# Substitutions in a nanobody against PilZ

The target is the pilus assembly protein PilZ from Methylococcales.

Target sequence: MSVQRDLEILSITINDLDELHRSYMPFIINGGLFLPTKSTYPLNYELFILLRLIDHPERLSINGKVIWITPGNSENYRVQGVGIQFYNDTNSTIKFKIENLLSTHLNCMQATYTM

Starting nanobody, numbered sequentially rather than by an antibody scheme: EVQLQASGGGLVQAGGSLRLSCAASGRITSDYIMAWFRQAPGKEREFVTAIYLGLGVTSYTDSVKGRFTISRDNAKNTVYLEMNSLKPEDTAVYYCATSSGPLTYSVRDRGFYEYWGQGTQVTVSS

All structures and effects described here are computed predictions, not measurements.

## I33L + P102F + F112V

Is I33L + P102F + F112V predicted to improve binding, or is it a liability?

Result: It is a severe liability. In the starting design, Ile33 of CDR1 rests against target Leu50. In CDR3, the Pro102 backbone hydrogen-bonds to target Thr13, and Phe112 lies against target Ser11. The mutant cannot be placed reliably, so no single substitution can be blamed. The starting design remains the current lead.

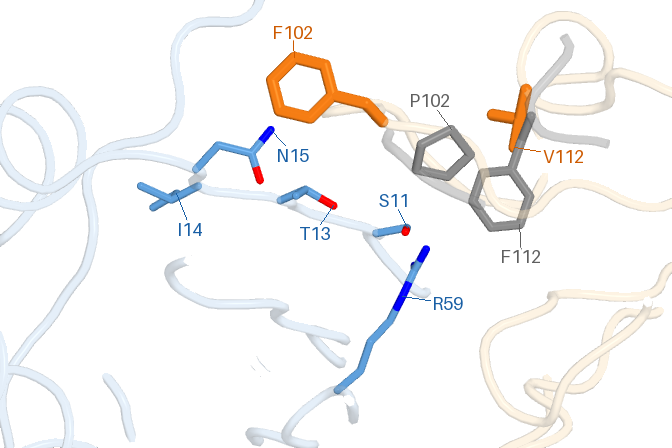
P102F and F112V near target Ser11, Thr13 and Arg59, with old side chains gray, new ones orange and target residues blue. The close-ups each come from a single predicted structure, whose polar contacts are dashed; some don't hold up in repeat predictions, and the text doesn't count them.

## D31L + G101T + Y105F

What is the expected binding outcome of D31L + G101T + Y105F?

Result: Probably diminished binding, so the mutant is dropped. Leucine cannot keep the salt bridge from Asp31 in CDR1 to target Arg52, while Gly101 and Tyr105 in CDR3 only graze the target. The lost charge is a plausible cause, but the mutant's pose is too uncertain to tell.

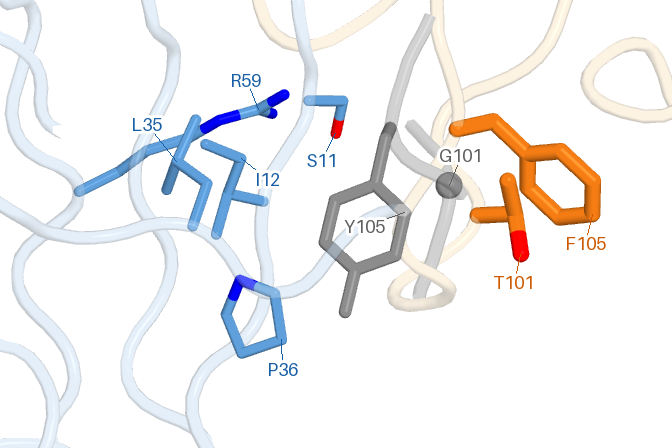
Y105F and G101T near target Ser11, Ile12 and Arg59.

## L55H

Does L55H raise predicted binding?

Result: It doesn't; binding is flat. Leu55 in CDR2 brushes target Phe48 and Ser61, and histidine forms a hydrogen bond to that serine. A bond at the rim may merely replace one to water. Leucine stays.

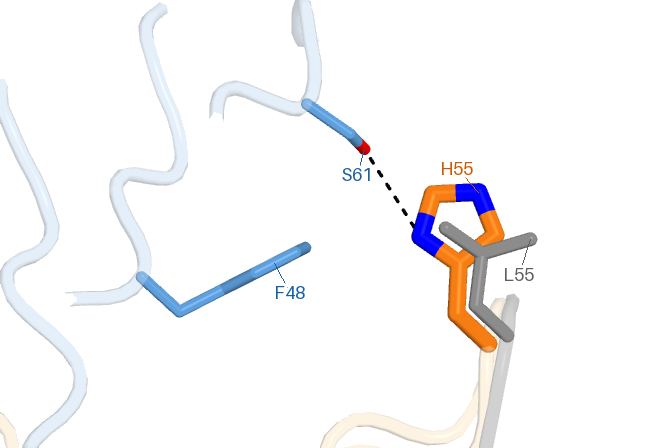
L55H beside target Phe48 and Ser61.

## Y52F + S100Y + V107Y

Does Y52F + S100Y + V107Y favour predicted binding or disfavour it?

Result: Strongly disfavours it, and the mutant is discarded. In the current lead, Tyr52 of CDR2 leans on target Leu50, and the Ser100 backbone bonds to target Arg52 and Arg59. Val107 both packs against target Ile9 and pairs with its backbone. Two new tyrosines may crowd these close CDR3 contacts, though no dependable pose shows this.

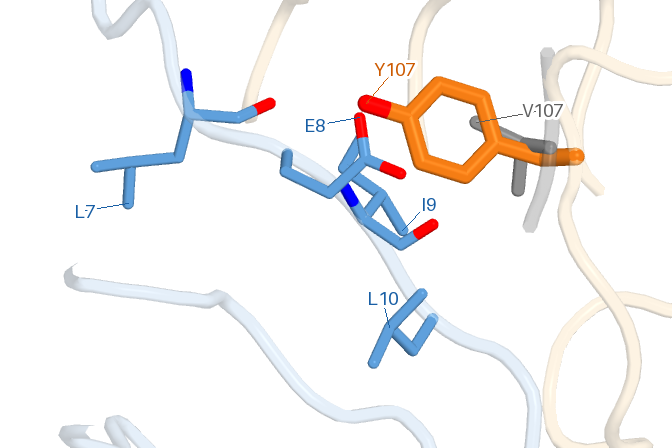
V107Y, overlaid on the earlier pose, near target Leu7 to Leu10.

## S59N + T104W + S106T

Relative to the current lead, would S59N + T104W + S106T be expected to raise or lower binding?

Result: Neither, most likely. Asn59 in CDR2 keeps serine's bond to the target Leu7 backbone and adds one to target Asp6, but its packing shifts from target Ile9 to Leu7 and Glu8. Trp104 reaches target Ile12, Leu35 and Pro36, whereas threonine made only glancing contact. Thr106 preserves the hydrogen bond to target Glu8. The extra contacts bring no net gain, and nothing is carried forward.

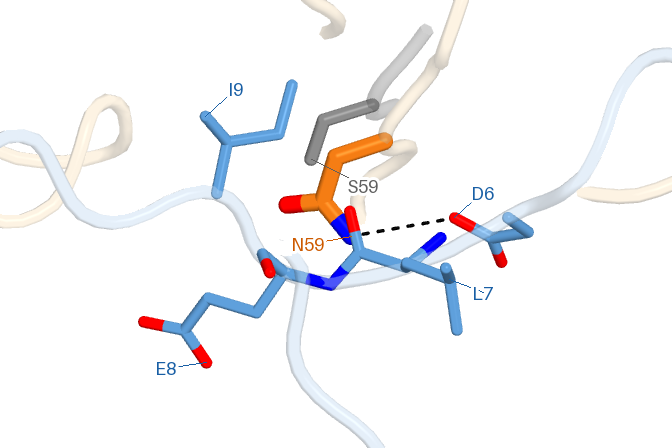
S59N beside target Asp6 to Ile9.

## D31R + T58I + R108Q

What is D31R + T58I + R108Q predicted to do to binding?

Result: It greatly impairs binding and is set aside. Arg31 would bring a positive charge toward target Arg52, and Gln108 cannot keep the CDR3 salt bridge to target Glu8. Thr58 in CDR2 bonds to the backbone of target Arg5 and Leu7, and isoleucine lacks its hydroxyl. Without a trustworthy pose, these costs cannot be separated.

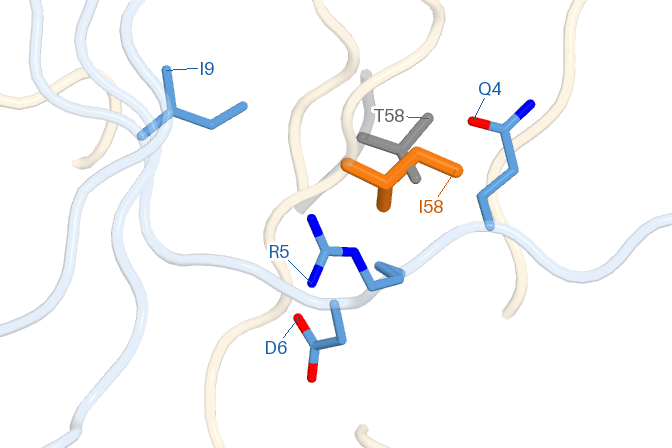
T58I near target Gln4, Arg5, Asp6 and Ile9.

## S100W + G101Y + F112L

Should S100W + G101Y + F112L improve predicted binding, or prove a liability?

Result: It is a major liability and is not kept. Two large rings replace small residues where CDR3 approaches target Arg52 and Arg59, while the side chain against target Ser11 shrinks. Crowding is a reasonable guess, but the model finds no convincing placement.

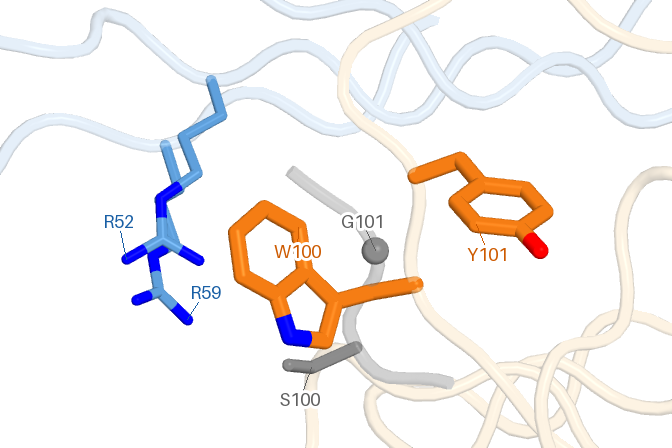
G101Y and S100W near target Arg52 and Arg59.

## T104D + Y105R + F112L

What binding outcome is expected from T104D + Y105R + F112L?

Result: Probably unchanged binding, so the current lead stands. Asp104 meets target Ile12 and bonds to the target Thr13 backbone, while the backbones of binder Leu103 and Arg105 gain bonds to target Ser11. Leu112 only skims that serine, and its looser packing may offset the gains.

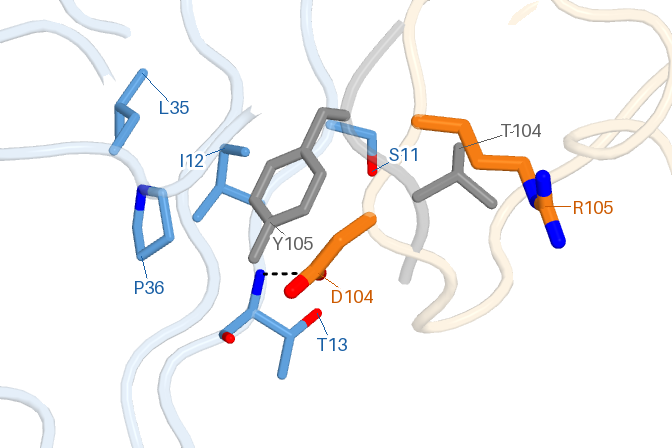
T104D and Y105R near target Ser11 to Thr13, Leu35 and Pro36.

## P102F + L103V + R108Y

Is binding predicted to rise with P102F + L103V + R108Y?

Result: It is, and this mutant becomes the current lead. Phe102 gives up proline's backbone bond to target Thr13, and Val103, like leucine, makes only light contact. Tyr108 trades the salt bridge with target Glu8 for packing against it. These changes do not explain the gain, but they suggest that the salt bridge is dispensable.

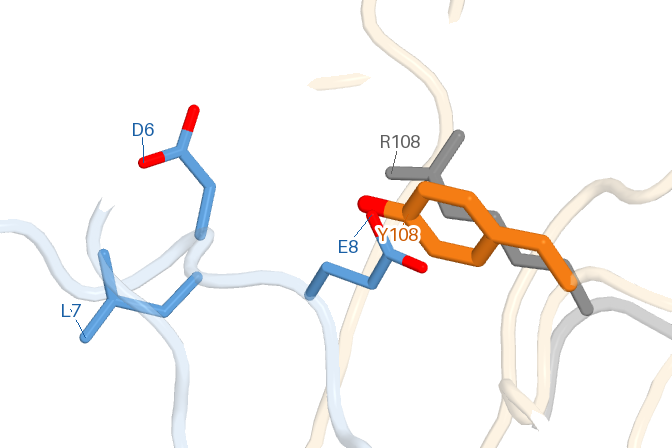
R108Y beside target Asp6, Leu7 and Glu8.

## V57I + Y105P + Y108M

Is V57I + Y105P + Y108M expected to favour binding or disfavour it?

Result: Disfavours it heavily, and the mutant is rejected. Val57 in CDR2 sits against target Ile9 and Phe48, Tyr108 rests on target Glu8, and Tyr105 now pairs backbones with target Ser11. Proline has no amide hydrogen to donate and could break that pairing. This remains an inference, since the pose is unreliable and three residues change.

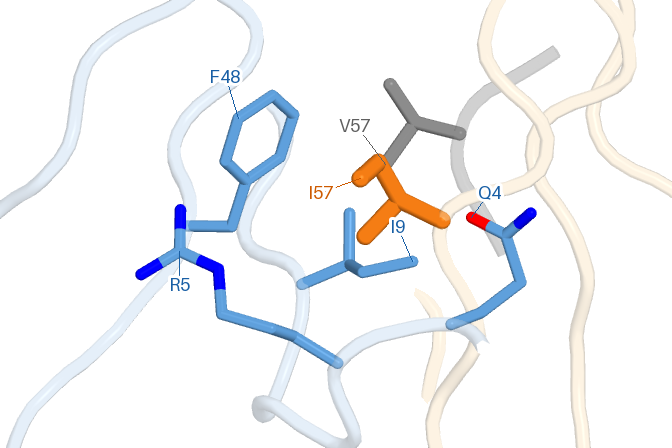
V57I near target Gln4, Arg5, Ile9 and Phe48.

## Y52L + S106R + V107W

Would Y52L + S106R + V107W be expected to raise or lower binding?

Result: Lower it sharply, most likely, so the current lead holds. Leu52 removes a ring that lies against target Leu50 and Arg59. Arginine and tryptophan replace compact residues that engage target Glu8 and Ile9. Their bulk may push CDR3 away, although the mutant has no credible pose to inspect.

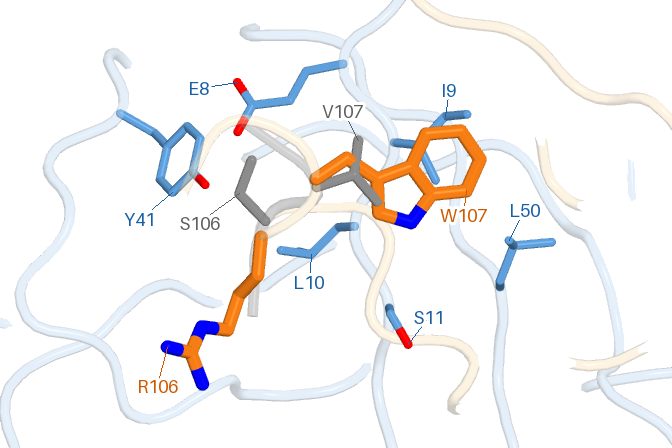
S106R and V107W, overlaid on the earlier pose, near target Glu8 to Ser11, Tyr41 and Leu50.

## Y105D

What does Y105D do to predicted binding?

Result: It greatly enhances binding and gives the new current lead. This CDR3 position pairs backbones with target Ser11 both before and after the substitution, so the contacts leave the gain unexplained. A smaller side chain may let the loop settle more easily.

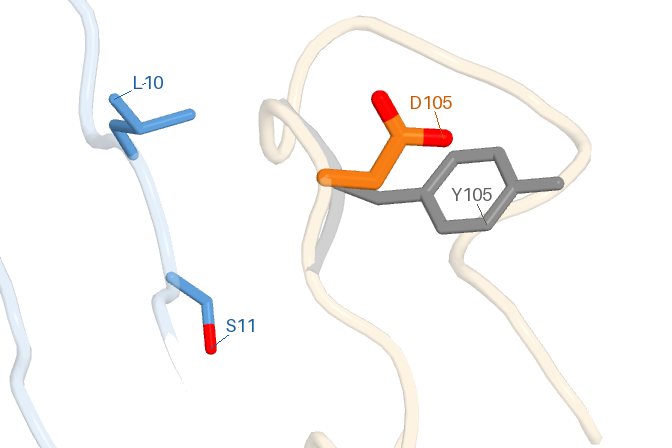
Y105D beside target Leu10 and Ser11.

## Y52N + F102Y + F112T

Does the model find that Y52N + F102Y + F112T improves binding, or is it a liability?

Result: It is a serious liability and goes no further. Small polar residues replace Tyr52, which covers target Leu50 and Arg59, and Phe112, which covers target Ser11. Phe102, only lightly touching target Thr13 and Arg52, gains a hydroxyl. Lost aromatic packing is a likely cause, but the binder's placement is uncertain.

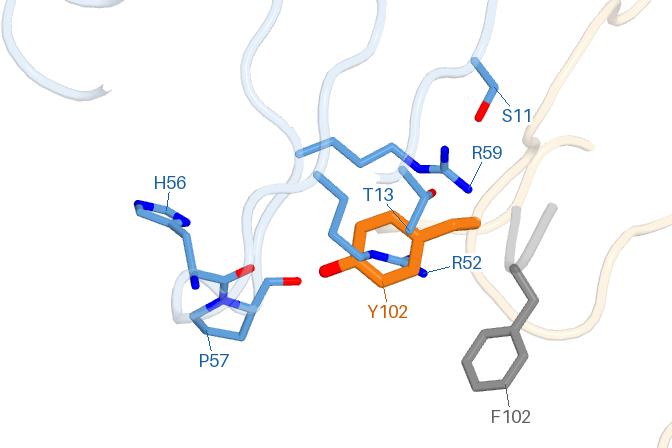
F102Y, overlaid on the earlier pose, near target Ser11, Thr13, Arg52 and Arg59.

## D31E + G54R + D105L

What is the expected effect of D31E + G54R + D105L on binding?

Result: Probably improved binding, making this mutant the current lead. Glu31 loses the salt bridge to target Arg52, keeps the one to target Arg59 and approaches the like-charged target Glu58. In CDR2, where Gly54 had no lasting contact, Arg54 forms a salt bridge with that glutamate and bonds to the target Arg59 backbone, perhaps offsetting the repulsion.

Leu105 keeps the pairing with target Ser11, so an acid is apparently not required there. Elsewhere, the Gly101 backbone gains bonds to target Ser11 and Arg59, and the Phe102 backbone to target Thr13, while Tyr52 leaves target Arg59. The credit belongs to the combination.

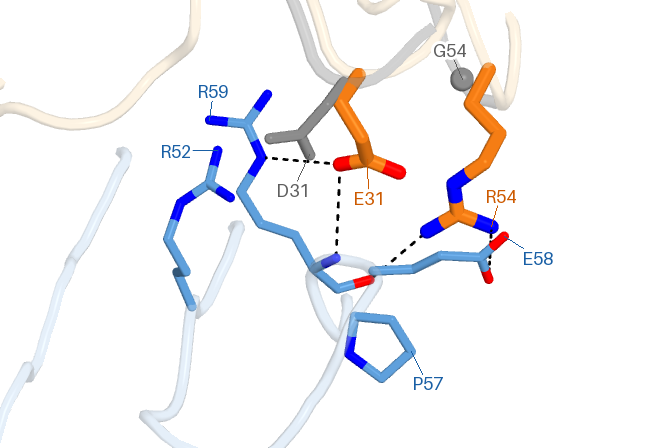
D31E and G54R near target Arg52, Pro57, Glu58 and Arg59.

## T29S + G101T + F112Y

Does T29S + G101T + F112Y raise computed binding?

Result: It doesn't; binding is about level, and the mutant is not adopted. Position 29 in CDR1 makes no stable contact either way. Thr101 loses glycine's bonds to target Ser11, Thr13 and Arg59, and Ile33 slips off target Leu50. In possible compensation, Tyr112 stays on target Ser11 while bonding to target Arg59, and the Val103 backbone bonds to that serine.

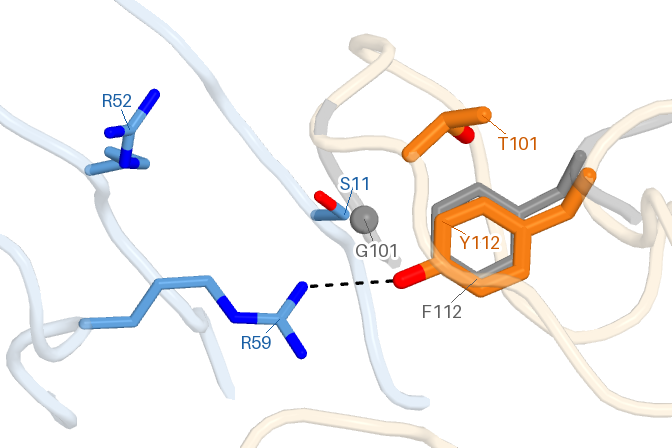
G101T and F112Y near target Ser11, Arg52 and Arg59.

## T104S + S106G + Y108H

Would T104S + S106G + Y108H favour or disfavour binding in the model?

Result: Disfavours it, so the current lead stays. Ser104 keeps threonine's bond to the target Thr13 backbone but, lacking the methyl, loses its packing on target Ile12. Gly106 forfeits the hydrogen bond to target Glu8, while His108 still rests on that residue. Gly101 and Phe102 also lose backbone bonds, suggesting a looser CDR3.

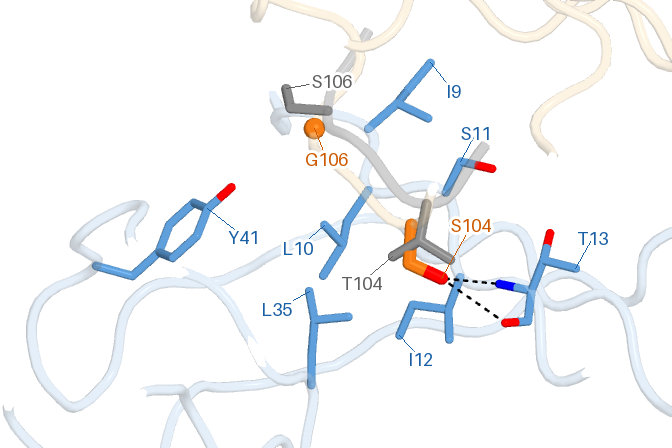
T104S and S106G near target Ile9 to Thr13, Leu35 and Tyr41.

## What the target wants from a binder

The best design carries D31E + G54R + P102F + L103V + Y105L + R108Y. It has a confidently modelled interface and is predicted to bind far better than the start.

Final sequence: EVQLQASGGGLVQAGGSLRLSCAASGRITSEYIMAWFRQAPGKEREFVTAIYLRLGVTSYTDSVKGRFTISRDNAKNTVYLEMNSLKPEDTAVYYCATSSGFVTLSVYDRGFYEYWGQGTQVTVSS

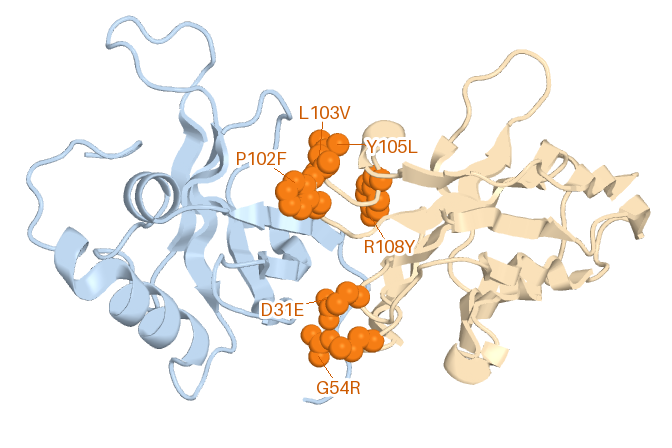
The final complex, with the target pale blue, the binder pale orange and side chains that differ from the start as orange spheres.

The predictions favour a CDR3 that runs along the target strand from Ile9 to Thr13, held by backbone bonds from binder positions 101, 102, 105 and 107. Aspartate or leucine suits 105, a small hydroxyl residue suits 106, and a compact valine suits 107. Threonine at 104 and aromatics at 108 and 112 supply packing.

Beside this strand, the predictions favour keeping binder Ile33 and Tyr52 on target Leu50, and Val57 on target Ile9 and Phe48. Framework Tyr60 and Lys65 hold target Asp6. Target Glu58 and Arg59 appear best met by opposite charges, binder Arg54 and Glu31.

The changes to avoid are bulky residues at 100 or 107, proline at 105, loss of the acid at 31 and replacement of Tyr52. Each appears only alongside other substitutions, so these warnings are tentative.